# Nanobody mutations against ABC-three component system middle component 7

The target is ABC-three component system middle component 7 from Selenomonas, or possibly one domain of it: MRFPSKFTPYANSIFIYFPKILSLLNERDRTPAELIDELQIEAQELGDFISALNCLYALRQIDFNEKGMALHYVDKT

The starting nanobody, numbered sequentially along the chain, is: EVQLVESGGGLVQAGESLRLSCAASGSTSNILLMGWYRQPPGKQREGVAAILVTGSASYAESVKGRFAISKANAKNTVYLQMNSLRPEDTAVYYCKVQKFRSEYWGQGTQVTVSS

In silico complex, binder last:
Amino acid sequence: MRFPSKFTPYANSIFIYFPKILSLLNERDRTPAELIDELQIEAQELGDFISALNCLYALRQIDFNEKGMALHYVDKT
Amino acid sequence: EVQLVESGGGLVQAGESLRLSCAASGSTSNILLMGWYRQPPGKQREGVAAILVTGSASYAESVKGRFAISKANAKNTVYLQMNSLRPEDTAVYYCKVQKFRSEYWGQGTQVTVSS
Repeated sequence: MRFPSKFTPYANSIFIYFPKILSLLNERDRTPAELIDELQIEAQELGDFISALNCLYALRQIDFNEKGMALHYVDKT
Repeated sequence: EVQLVESGGGLVQAGESLRLSCAASGSTSNILLMGWYRQPPGKQREGVAAILVTGSASYAESVKGRFAISKANAKNTVYLQMNSLRPEDTAVYYCKVQKFRSEYWGQGTQVTVSS
């Protein structure tokens, strides 16, 4: 379990993806593959990127759309 | 669930080549990455090469220019072409498949490079 604290800026690396993911999903639903392409995610980043997606999913900020193929931003305005 | 079957390992002389194969079966939709990792004797598992769903490939610095990863069209099969092999490439090589919410590993195939 990792929380931001005065000792560990390390957890912030996952949080850098949150606004990027949500900004794209605010425009329209996107598959994980589309997000990887548009955010130019490299192989070394994929683990952190997947962790970021799982975190947003667990917080109910994103969910699968009706067809289950793409992610959508649950409470966008 | 995804089943992974690796093949192509063996014993070779330094400077020779090997080609590893990894075939994925089962629930193969929505794969984001396929890749190769290795565990040298007495060391931790380390990344070797990966190919993203976008088609972009990435390599560990120690294998750039010698190893090439590729993926067969319409097959869920990834290959690792290993050229100019060195004794330090000796390891058990593992195939990995990454999906959004899960990852899967092969059984491993031994590669031994003698001088």

Every structure and outcome here comes from a prediction, and no binding has been measured.

## T to F at position 54

The first variant changes T to F at position 54, in the binder's CDR2, and ranks far worse than the starting design. The threonine rests against target I36 and D37, on a helix. With phenylalanine the complex has no reliable pose, so the new contacts are unknown. A large ring may be hard to accommodate so close to the helix.

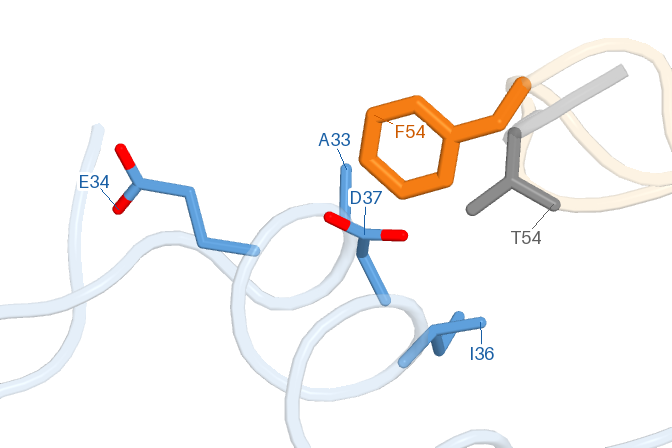
T to F at position 54, laid onto the earlier pose near target A33, E34, I36 and D37, with the old side chain gray, the new one orange and target residues blue. In every panel, a dashed line is a polar contact in that particular model; the description keeps to bonds found in a majority of the models.

## T to R at position 54 and R to N at position 101

Combining T to R at position 54 with R to N at position 101, in CDR3, also ranks far worse. Arginine might pair with target D37, but it is much longer than threonine, and the second mutation removes the side chain lying against target Y57. The prediction settles on no convincing arrangement, and either mutation could be responsible.

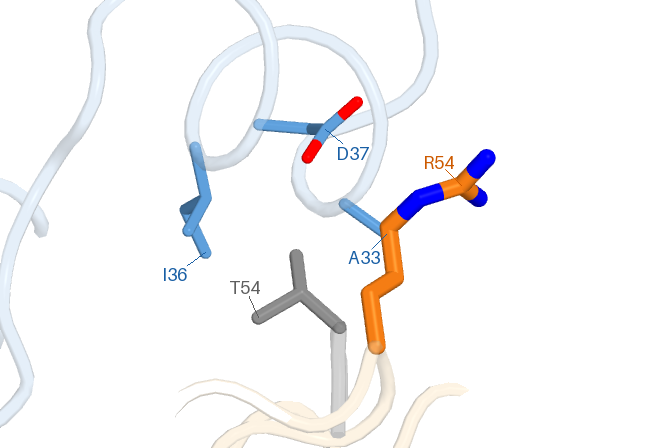
T to R at position 54, with target A33, I36 and D37.

## V to P at position 53

With V to P at position 53, the design ranks worse. The valine makes hydrophobic contact with target A33 and I36, whereas the variant cannot be placed with confidence. Proline is also nonpolar, but it restricts the backbone and lacks an amide hydrogen, so it may distort CDR2.

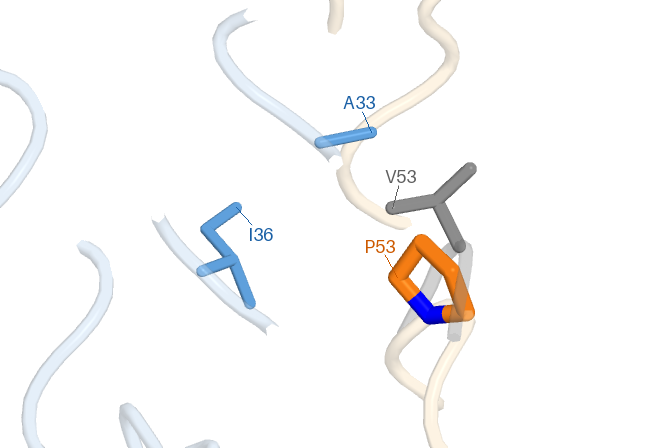
V to P at position 53, with target A33 and I36.

## L to R at position 52

Changing L to R at position 52 ranks far worse. This CDR2 leucine sits against target E42, A43 and L46, where a loop runs into a helix, and arginine leaves the pose uncertain. Despite the nearby glutamate, the site probably needs nonpolar packing that a long, charged side chain cannot supply.

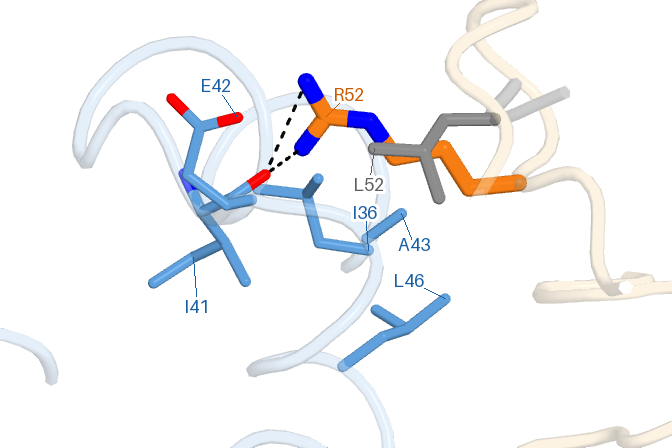
L to R at position 52, with target I36, I41, E42, A43 and L46.

## L to A at position 33 and S to R at position 102

The variant with L to A at position 33 and S to R at position 102 ranks better and becomes the parent, the design on which further mutations are made. In CDR1, the leucine presses on target L46, which the alanine only grazes. Position 102, in CDR3, has no lasting target contact before or after.

The gains appear in CDR2, where binder S56 now hydrogen bonds to the backbone of target A43 and binder S58 lies against that same residue. Trimming the leucine may let this loop settle closer, though the two mutations are not tested separately.

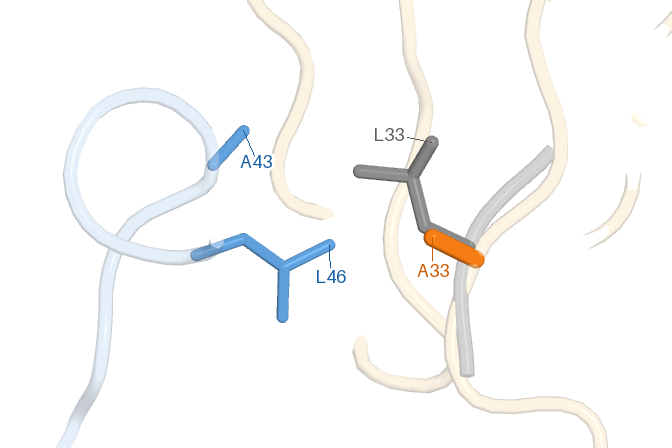
L to A at position 33, with target A43 and L46.

## L to F at position 52 and F to L at position 100

Making L to F at position 52 together with F to L at position 100 ranks far worse than the new parent, and no dependable pose emerges. In the parent, binder F100 reaches from CDR3 into a largely hydrophobic patch formed by target P32, L53, N54, Y57, F64 and L71. Leucine may underfill that patch, while phenylalanine may crowd the site beside target L46. Their effects cannot be separated.

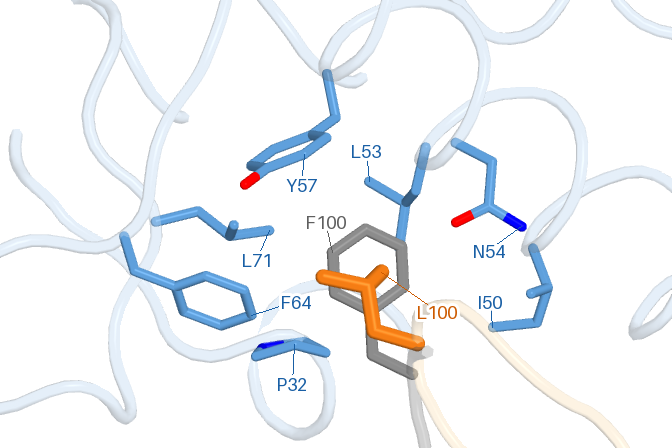
F to L at position 100, with target P32, I50, L53, N54, Y57, F64 and L71.

## L to I at position 52

L to I at position 52 ranks better and is carried forward. Isoleucine touches target E42, A43 and L46, just as leucine does. What changes is the packing around it: binder L32 and Q98 gain contact with target I50, and binder V53 with target I36. Moving the branch closer to the backbone, at the same volume, plausibly seats the neighboring loops more snugly.

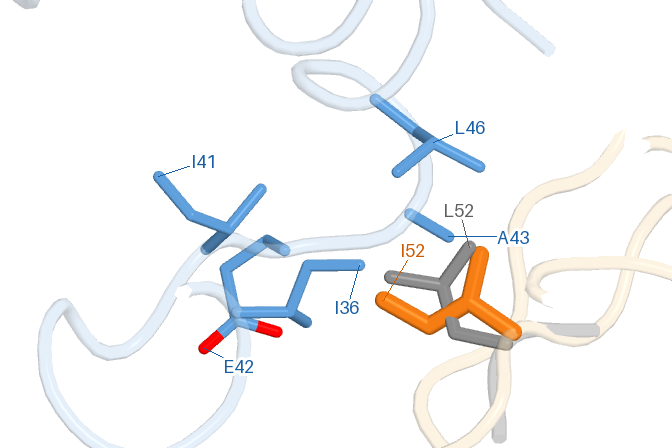
L to I at position 52, with target I36, I41, E42, A43 and L46.

## K to R at position 99

The next variant, K to R at position 99 in CDR3, ranks worse. The lysine just brushes target I50, and the arginine makes no consistent contact. The charge is preserved, and so small a contact change does not explain the result.

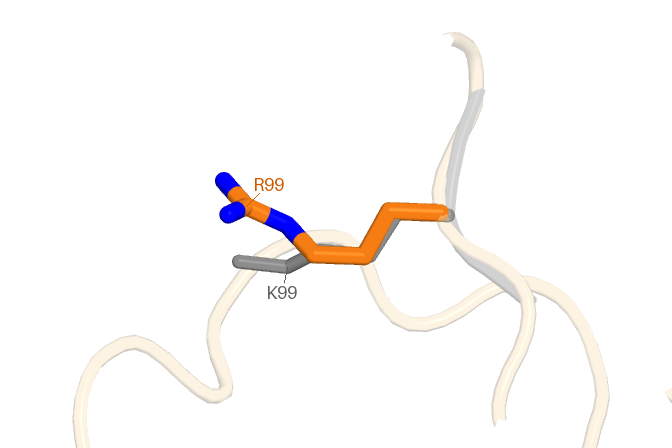
K to R at position 99, with no target residue near enough to be drawn.

## I to L at position 52 and S to N at position 58

Pairing I to L at position 52 with S to N at position 58 ranks worse. The restored leucine keeps the same partners, and the asparagine extends from target A43 to Q44. However, binder L32 loses target I50, and binder V53 loses target A33 and I36. This partly undoes the packing that came with isoleucine, making the reversion the likelier cause.

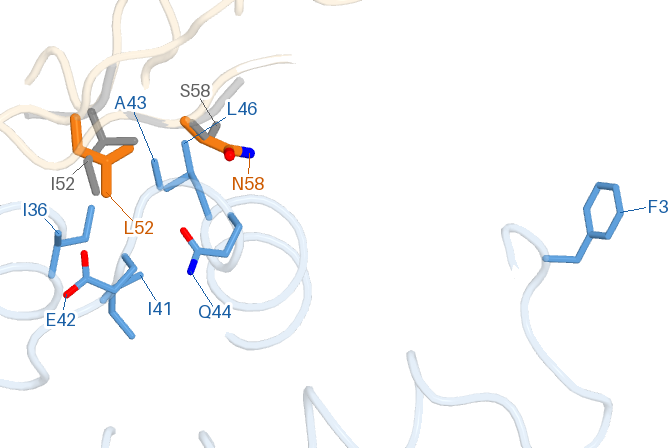
I to L at position 52 and S to N at position 58, with target F3, I36, I41, E42, A43, Q44 and L46.

## I to M at position 52

With I to M at position 52, the design ranks far worse. The isoleucine's fit against target E42, A43 and L46 gives way to a complex with no well-defined pose. Methionine is hydrophobic and similar in volume, but longer, unbranched and more flexible, which suggests that this site selects for shape as well as nonpolar character.

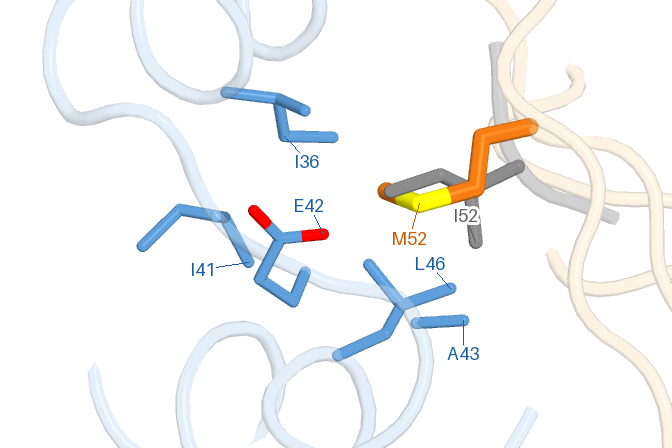
I to M at position 52, with target I36, I41, E42, A43 and L46.

## G to N at position 35 and S to T at position 58

G to N at position 35 and S to T at position 58 together rank about the same as the parent, which is retained. Neither residue at position 35, in CDR1, steadily engages the target. The threonine adds target Q44 to the serine's contact with A43, and binder S56 comes to rest on target E42. The extra contact brings no net advantage.

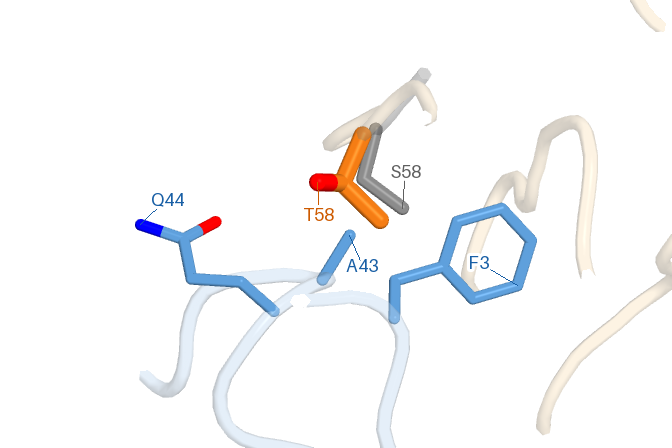
S to T at position 58, with target F3, A43 and Q44.

## I to V at position 52 and R to N at position 101

The combination of I to V at position 52 and R to N at position 101 ranks far worse. Valine, a carbon short of isoleucine, keeps target A43 and L46 but loses E42. The parent's R101 hydrogen bonds to target N54 and lies against Y57 and F64, whereas asparagine only skims N54. Binder F100 also loses target P32 and N54. Both loops give up packing, so neither mutation can be singled out.

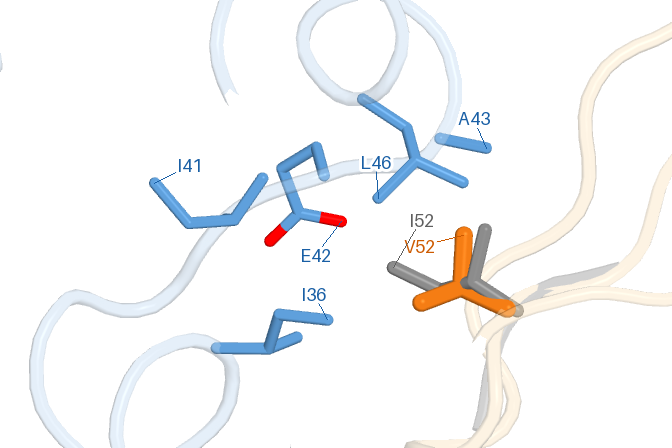
I to V at position 52, with target I36, I41, E42, A43 and L46.

## R to P at position 101

Changing R to P at position 101 ranks better, and this variant becomes the parent. Proline keeps the contact with target F64 but gives up Y57 and the hydrogen bond to N54. Binder L32 also loses target I50, and binder V53 loses target A33.

The contacts alone therefore do not account for the gain. One possibility is that proline stiffens CDR3 in a shape that presents binder F100 well, while offering a compact nonpolar surface to the target's F64 ring.

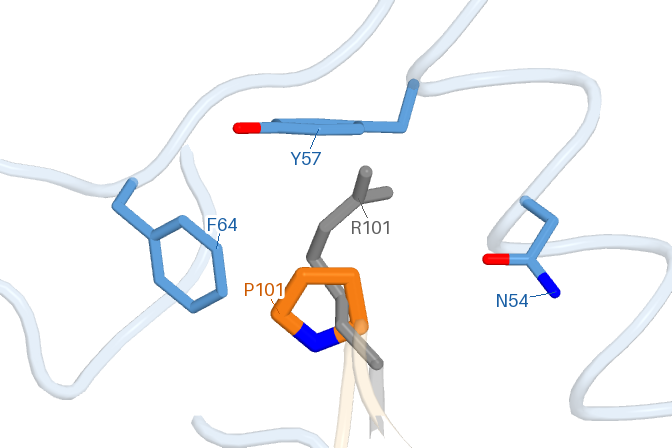
R to P at position 101, with target N54, Y57 and F64.

## I to G at position 52 and S to E at position 58

A variant carrying I to G at position 52 and S to E at position 58 ranks far worse, and its pose shifts. Glycine retains only a faint contact with target L46. The glutamate leaves target A43 and Q44 for the N-terminus, resting on M1 and hydrogen bonding to the backbone of M1 and R2.

Binder S56 loses its hydrogen bonds to target E42 and the A43 backbone, although binder L32 picks up target I50 and binder P101 picks up Y57. Emptying the hydrophobic site could unseat CDR2, but the new charge may contribute too.

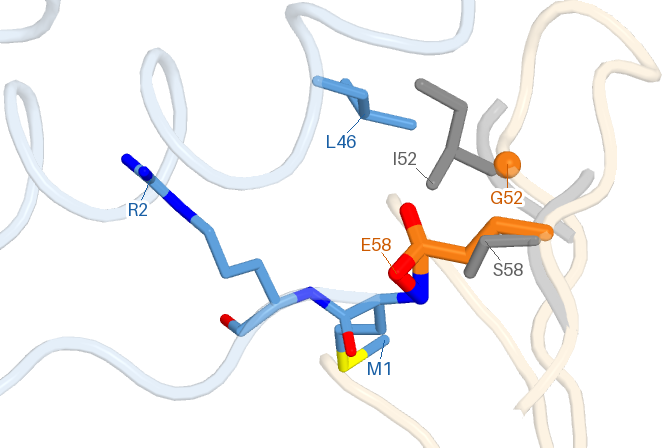
S to E at position 58 and I to G at position 52, with the old binder laid onto the new pose and target M1, R2 and L46 drawn.

## L to F at position 32

L to F at position 32, in CDR1, ranks worse. The leucine covers target P32, A33 and I36; phenylalanine gives up target A33 and reaches L46 and I50. Binder A33, V53 and P101 gain contact with target L46, A33 and Y57, respectively, but binder F100 loses target P32. The larger ring may gain its reach at the expense of F100's fit.

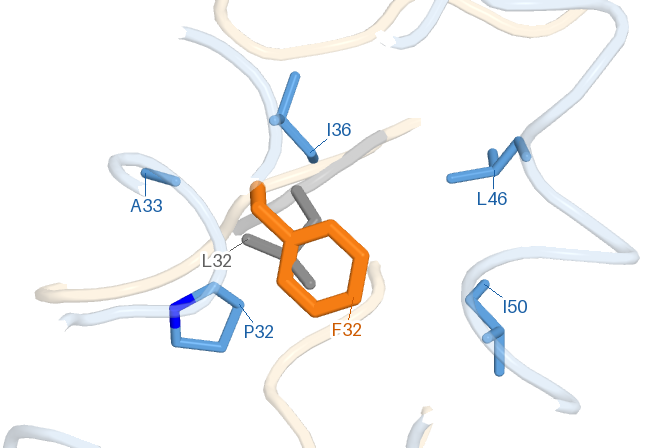
L to F at position 32, with target P32, A33, I36, L46 and I50.

## P to F at position 101

With P to F at position 101, the design ranks worse. The phenylalanine touches target Y57 as well as F64, and binder V53 and T54 gain target A33 and I36, respectively. Next door, though, binder F100 loses target N54 and L71. Extra bulk, or the loss of proline's backbone restraint, may disturb that neighboring ring.

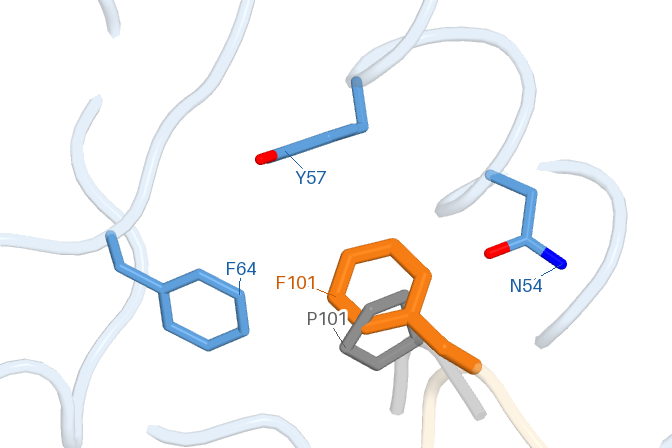
P to F at position 101, with target N54, Y57 and F64.

## S to N at position 58

On its own, S to N at position 58 ranks level with the parent and is not kept. Asparagine preserves the serine's contacts with target A43 and Q44 and adds F3. The position seems tolerant of small, neutral polar residues, which supports attributing the earlier setback with N58 to the leucine at position 52.

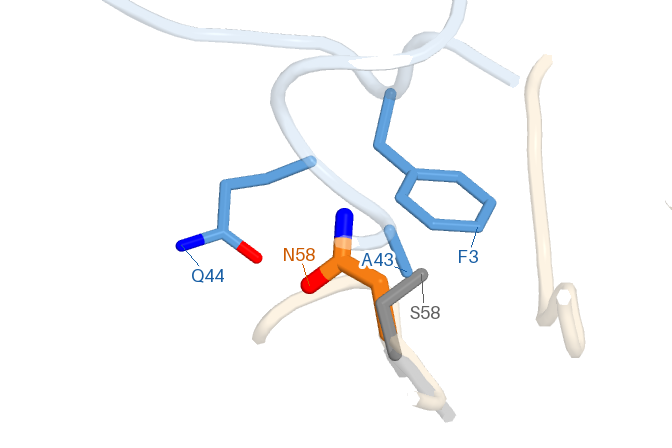
S to N at position 58, with target F3, A43 and Q44.

## S to L at position 56 and A to F at position 57

Introducing S to L at position 56 and A to F at position 57 leaves the ranking essentially unchanged, so the parent stays. Leucine cannot make the serine's side-chain hydrogen bonds, and the bonds to target E42 and the A43 backbone give way to glancing contacts with I41, E42 and A43. Phenylalanine, like alanine, scarcely meets target A43. Binder I52 loses target E42, while binder V53 gains target A33. The hydrogen bonds appear dispensable, at least in this combination.

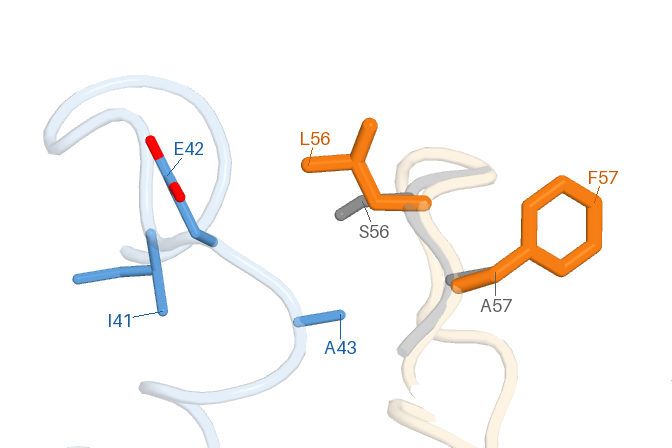
S to L at position 56 and A to F at position 57, with target I41, E42 and A43.

## P to D at position 101

P to D at position 101 ranks far worse. Proline lies against target F64, whereas aspartate finds no stable partner. Binder L32 regains target I50 and binder V53 regains target A33, but binder S58 comes away from target A43 and Q44. A short, charged side chain probably suits this aromatic surface poorly, and proline's restraint on the loop is lost as well.

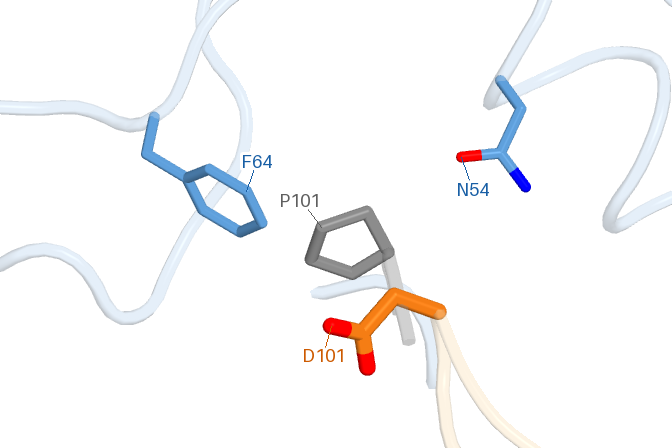
P to D at position 101, with target N54 and F64.

## The final design and what the target wants

The best design carries L to A at position 33, L to I at position 52, R to P at position 101 and S to R at position 102. It ranks far better than the start, and its interface is predicted with confidence.

Its sequence is: EVQLVESGGGLVQAGESLRLSCAASGSTSNILAMGWYRQPPGKQREGVAAIIVTGSASYAESVKGRFAISKANAKNTVYLQMNSLRPEDTAVYYCKVQKFPREYWGQGTQVTVSS

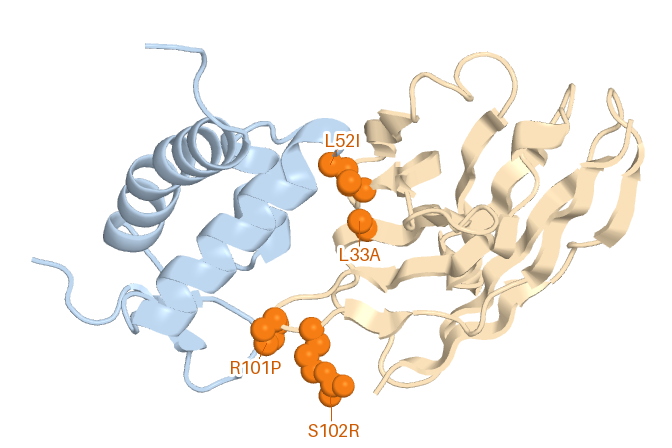
The whole final complex, with the target pale blue, the binder pale orange and side chains that differ from the start as orange spheres.

The predictions favor closely fitted hydrophobic side chains in two main areas. In CDR3, binder F100 covers the patch around target L53, Y57, F64 and L71, with Q98 against target I50 nearby. The ring looks worth keeping, although it is never replaced on its own. Beside it, proline at position 101 is preferred to arginine, phenylalanine or aspartate, and lysine at position 99 to arginine.

In CDR2, position 52 needs a compact, branched aliphatic residue against target E42, A43 and L46, with isoleucine ahead of leucine. Methionine and arginine are strongly disfavored, and valine, glycine and phenylalanine appear only in paired mutations that rank far worse. Along the target helix from P32 to D37, the predictions favor binder L32, V53 and T54, and argue against aromatic rings at positions 32 and 54 or proline at 53. Binder A33 and R102 are supported only as a pair.

Binder positions 56 to 58 are more forgiving, with small, neutral polar residues sufficient at 56 and 58. Across the interface, the predictions give little reason to add bulk just to reach more of the target, especially where it disturbs the fit of binder I52 or F100.